# Fitting a nanobody to an antibiotic biosynthesis monooxygenase

How can one binder satisfy both greasy side chains and polar backbone groups? This site on an antibiotic biosynthesis monooxygenase from Pseudomonadota presents both: a helical surface bearing leucine, isoleucine and phenylalanine, and beside it a strand of polar and charged residues. Nothing here has been assayed, and all structures and effects on binding are a model's predictions.

Target sequence: MIIVAGYLTVDPGQLTTFERAIAEVVDTVRKEDGCLHYSVLAEDRERGRINVTEVWRDQAAVDTHLAQPWIKDLFARVLPLIKSTDAPIYEVVGVRERHG

Starting nanobody: QVQLQESGGGLVQAGGSLTLSCAVSGLTVSTLPMGWFRQAPGKEREFVAAISSRSGRTYYTDSVKGRFTISRDNAKNTVFLQMNSLKPEDTAVYYCAANLVLYFSGGALRYLAAYWGQGTQVTVSS

Numbering is sequential along each chain and follows no antibody scheme. At the start, the binder's CDR1 and CDR2 loops meet the target strand from K83 to D86, while CDR3 covers helical target residues L66, A67, F75, L79 and P80. Each mutant is made from the baseline, the best design so far, and compared with it.

## The strand and the edges of the site

What happens when L changes to N at binder position 32, in CDR1?

Result: The change is predicted to weaken binding greatly, and the baseline stays. Leucine rests against target K83 and S84, whereas asparagine hydrogen-bonds to the K83 backbone. Binder N99 gains a bond to the target's I82 backbone, but binder T31 loses its bond to K83 and binder S53 loses one to target T85. The new polar contacts seem a poor trade for leucine's packing.

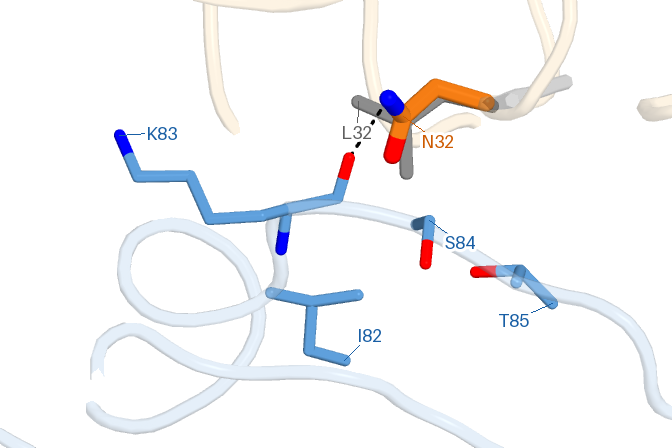
L to N at position 32, with the old side chain gray, the new one orange, and target I82, K83, S84 and T85 blue. Throughout, dashed lines are the polar contacts of just the one model drawn; only those that persist from model to model count as bonds in the text.

What about R to Y at position 54 in CDR2, together with Y to I at position 115 in CDR3?

Result: The pair is predicted to be very harmful and is dropped. Tyrosine 54 touches target T85 and D86 but cannot replace arginine's salt bridge to D86. Isoleucine 115 has no lasting contact, where tyrosine lies against target P80 and hydrogen-bonds to its backbone. Binder L112 does reach target K72, but either loss could outweigh that.

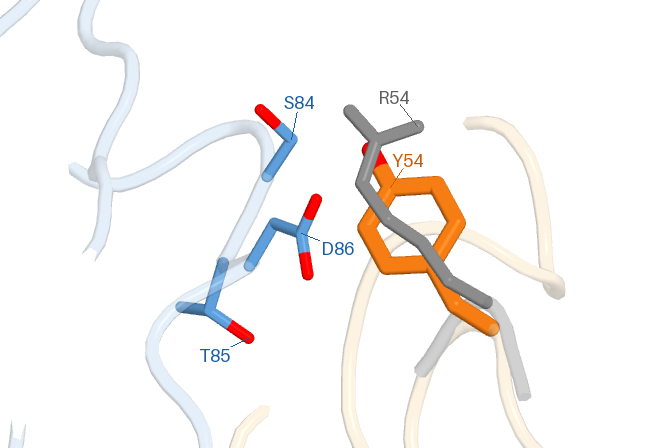
R to Y at position 54, beside target S84, T85 and D86.

Does S to N at position 53, in CDR2, make a difference?

Result: It is predicted to be harmless but no help, so serine stays. Both residues hydrogen-bond to target T85, including its backbone, which probably makes them interchangeable.

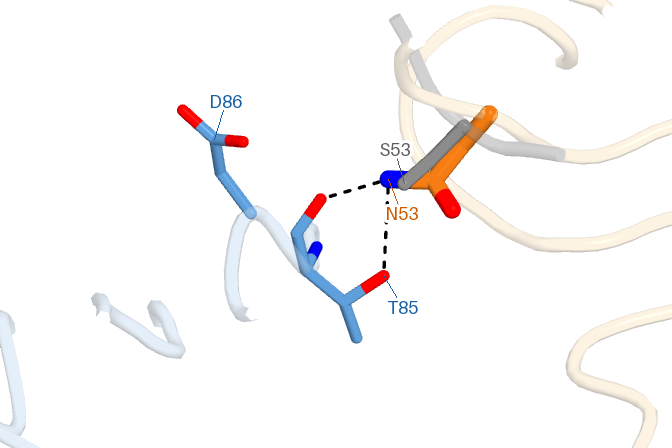
S to N at position 53, near target T85 and D86.

How does the binder respond to T to S at position 31 in CDR1, plus F to R at position 104 in CDR3?

Result: This mutant is predicted to strengthen binding and becomes the baseline. Serine gives up threonine's hydrogen bond to the target's K83 backbone but keeps the contact with S84 and the backbone pairing with T85. Phenylalanine only grazes target D63, while R104 bonds to it through its own backbone, with no salt bridge seen. Neither change can be credited alone.

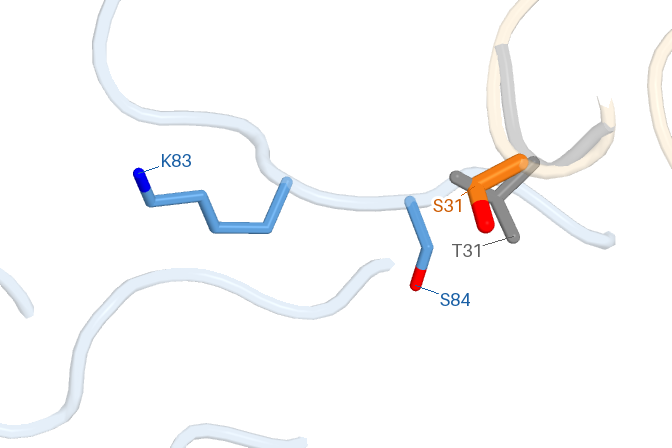
T to S at position 31, alongside target K83 and S84.

Back in CDR1, what does L to D at position 32 do?

Result: It is predicted to weaken binding severely, so leucine remains. The mutant cannot be placed reliably on the target, leaving no new contacts to interpret. A plausible cause is the cost of stripping water from a carboxylate where leucine nestles against target K83 and S84.

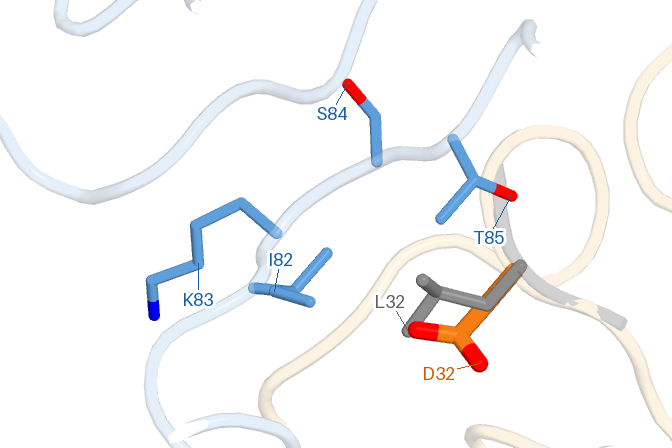
L to D at position 32, laid onto the earlier design's pose, with target I82 through T85.

## CDR3 on the helical surface, CDR2 on the strand

What follows from L to D at position 112, in CDR3?

Result: The change is predicted to be harmful and is not kept. Aspartate still touches target F75, as leucine does, but binder Y103 loses contact with target A67. A charged group is probably a poorer partner for the nonpolar F75 ring.

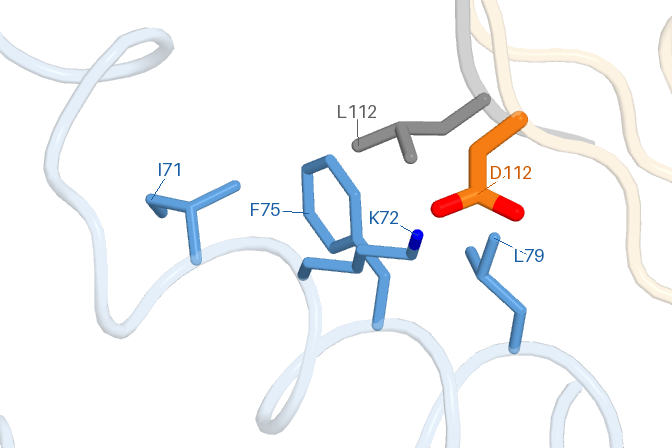
L to D at position 112, among target I71, K72, F75 and L79.

And next door, A to V at position 113?

Result: Valine is predicted to be helpful and joins the baseline. Like alanine, it only brushes target L79. Elsewhere, binder L112 gains contact with target K72 while binder V101 loses L79. The contacts do not clearly explain the gain, though the branched side chain may adjust the loop's shape.

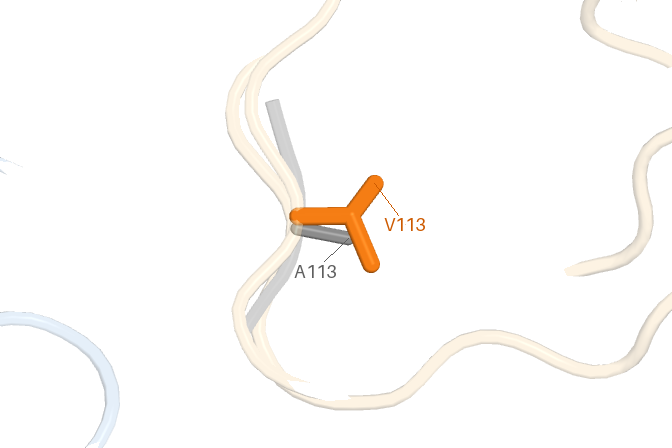
A to V at position 113, with no target residue near enough to draw.

How does S to Q at position 53 compare with this baseline?

Result: Predicted binding is essentially unchanged, and serine is retained. Glutamine hydrogen-bonds to target T85 and leans against it, but lacks serine's bond to its backbone. Binder L32 also loses target I82, and binder R104 its bond to target D63. Position 53 appears to accept neutral polar side chains of several lengths.

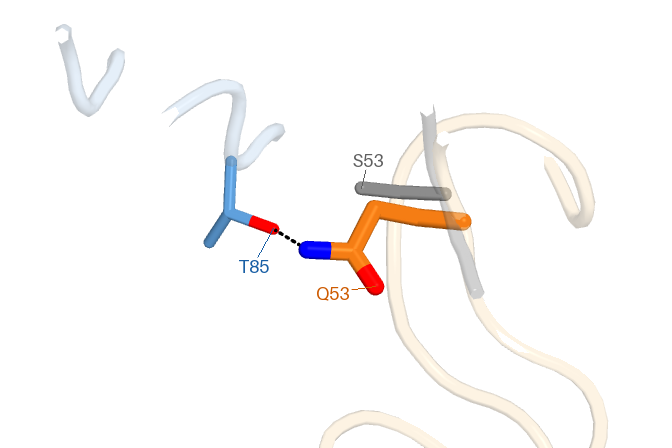
S to Q at position 53, next to target T85.

What if CDR3 takes both N to G at position 99 and S to G at position 105?

Result: Together they are predicted to weaken binding sharply, and neither is kept. Asparagine's hydrogen bond to the target's L79 backbone gives way to a faint touch, while position 105 only skims target A67 before and after. Binder R104 loses its bond to target D63, and binder A114 its contact with target P80. The lost bonds may matter, as may the flexibility that glycines add.

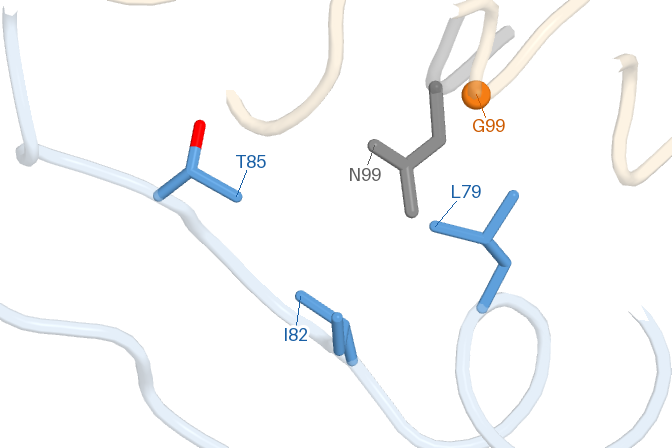
N to G at position 99, with target L79, I82 and T85.

What is the effect of A to P at position 114, late in CDR3?

Result: Proline is predicted to be harmful, so alanine stays. Both sit against target L79 and P80. Binder V101 regains L79, but binder R104 loses its bond to target D63. Since the local contacts persist, proline's constrained backbone and missing amide hydrogen may be responsible.

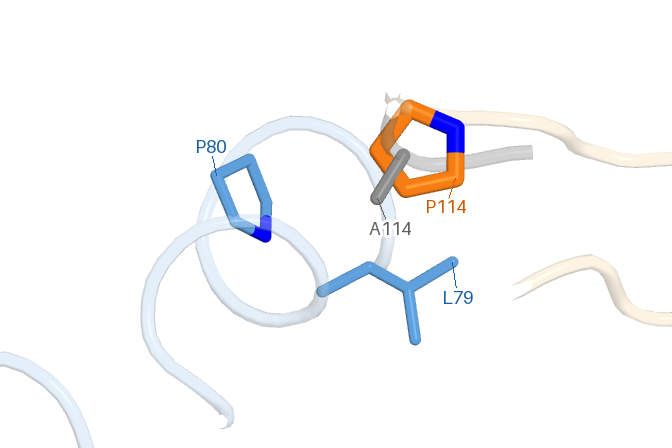
A to P at position 114, against target L79 and P80.

## Around target L66, and CDR1 at the strand

What comes of S to R at position 31 in CDR1, combined with Y to L at position 103 in CDR3?

Result: The combination is predicted to be very harmful and is discarded. Arginine preserves serine's contacts with target S84 and T85. Tyrosine spans target D63, L66 and A67, whereas leucine meets L66 and F75. Binder V101 shifts from target L66 to L79, and binder R104 loses its D63 bond. This points toward position 103, although the mutant cannot separate the changes.

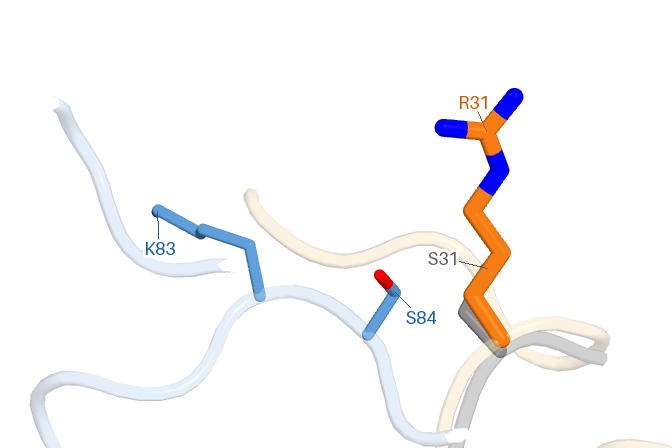
S to R at position 31, near target K83 and S84.

How does L to Y at position 112 fare?

Result: Tyrosine is predicted to strengthen binding and is carried forward. It keeps leucine's contacts with target K72 and F75, adds I71, and hydrogen-bonds to the L66 backbone. Binder V101 also picks up target L79. The ring probably suits this nonpolar patch while its hydroxyl reaches a backbone partner, a combination that aspartate cannot offer.

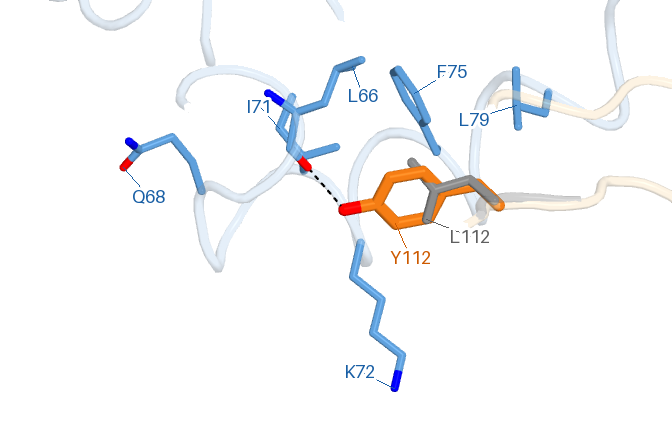
L to Y at position 112, with target residues including L66, I71, K72 and F75.

What does Y to L at position 103 do alone?

Result: It is predicted to weaken binding greatly, and the baseline holds. Leucine keeps target L66 but loses A67. Binder V101 also loses L66, and the hydrogen bonds from binder R104 to target D63 and from binder Y112 to the L66 backbone disappear. Y103 seems to position its neighbours, and replacing it could account for the earlier result alongside R31.

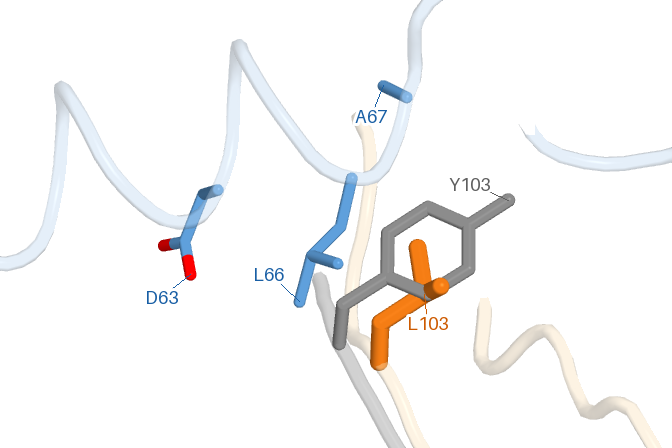
Y to L at position 103, facing target D63, L66 and A67.

In CDR1, what about L to P at position 27 with L to T at position 32?

Result: This mutant is predicted to be harmful and is set aside. Position 27 merely trades a glancing contact with target I82 for one with K83. Leucine 32 covers target I82, K83 and S84, but threonine reaches only S84, and binder S53 loses a bond to target T85. Reduced packing fits the other changes at position 32, though proline may contribute.

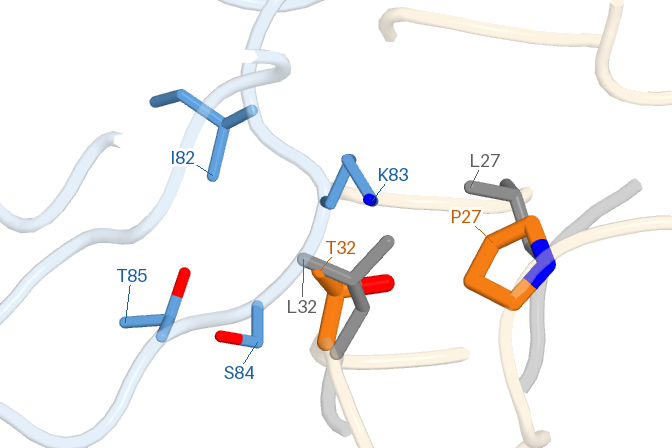
L to T at position 32 and L to P at position 27, along target I82 through T85.

What happens with Y to N at position 103?

Result: Asparagine is predicted to weaken binding, so tyrosine stays. It keeps target L66, loses A67, and both touches and hydrogen-bonds to D63. Binder R110 reaches A67, but binder V101 loses L66 and binder R104 its D63 bond. The new polar contact may partly offset the missing ring, which would explain a smaller penalty than leucine's.

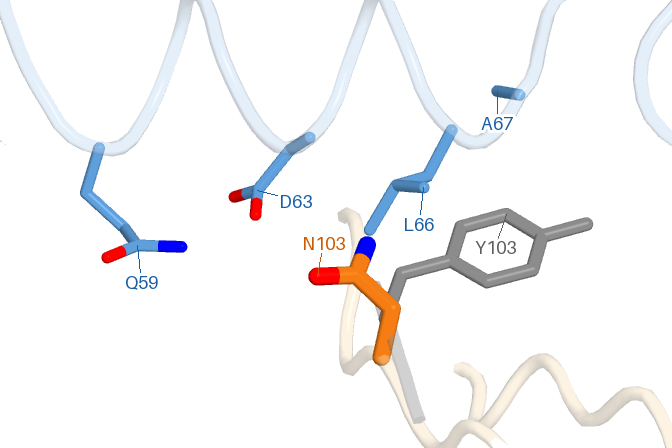
Y to N at position 103, with target Q59, D63, L66 and A67.

Does S to A at position 31 matter?

Result: Alanine is predicted to be harmless, without improving on the baseline, so serine remains. Both touch target S84 and pair backbone to backbone with T85, suggesting that the hydroxyl is dispensable.

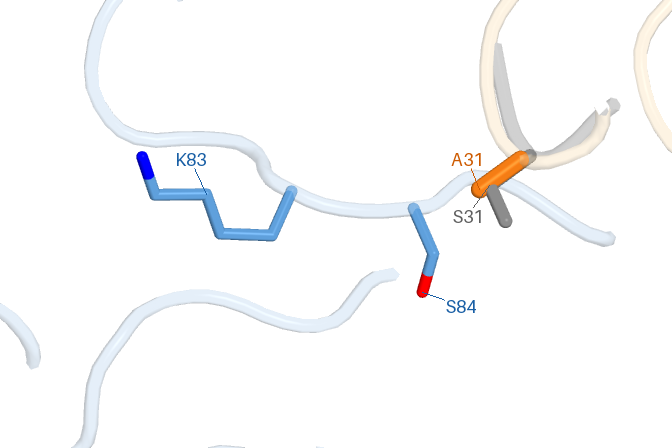
S to A at position 31, beside target K83 and S84.

## The whole interface

The best design carries T to S at position 31, F to R at position 104, L to Y at position 112 and A to V at position 113. Together these changes are predicted to strengthen binding greatly over the start, and the interface is modelled with confidence.

Final nanobody: QVQLQESGGGLVQAGGSLTLSCAVSGLTVSSLPMGWFRQAPGKEREFVAAISSRSGRTYYTDSVKGRFTISRDNAKNTVFLQMNSLKPEDTAVYYCAANLVLYRSGGALRYYVAYWGQGTQVTVSS

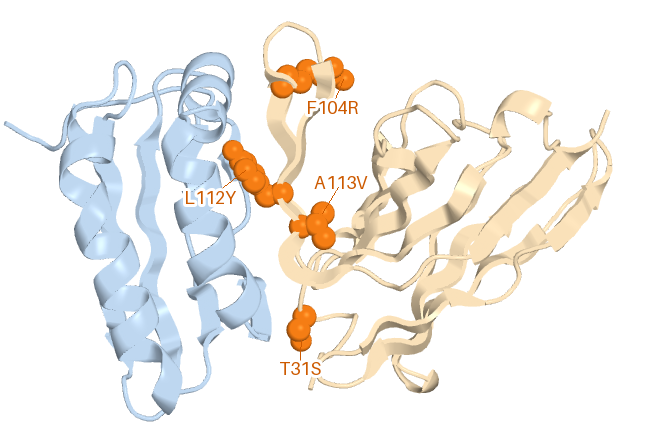
The final complex, with the target pale blue, the binder pale orange, and side chains that differ from the start as orange spheres.

Along the target strand, the predictions favor nonpolar leucine at binder position 32, flanked by hydrogen bonds. Position 31 pairs through its backbone and accepts serine or alanine, while position 53 accepts serine, asparagine or glutamine opposite target T85.

On the helical surface, they favor tyrosines at binder positions 103 and 112, the first against target L66 and A67, the second across I71, K72 and F75. Valine is preferred to alanine at 113 despite scant direct contact. Binder R54, with its salt bridge, and the hydrogen-bonding N99, R104 and Y115 also look worth keeping, although each is tested only alongside another change.

The predictions argue against polar or charged residues at 32, aspartate at 112, smaller replacements for the ring at 103, proline at 114, and glycines at 99 and 105 together.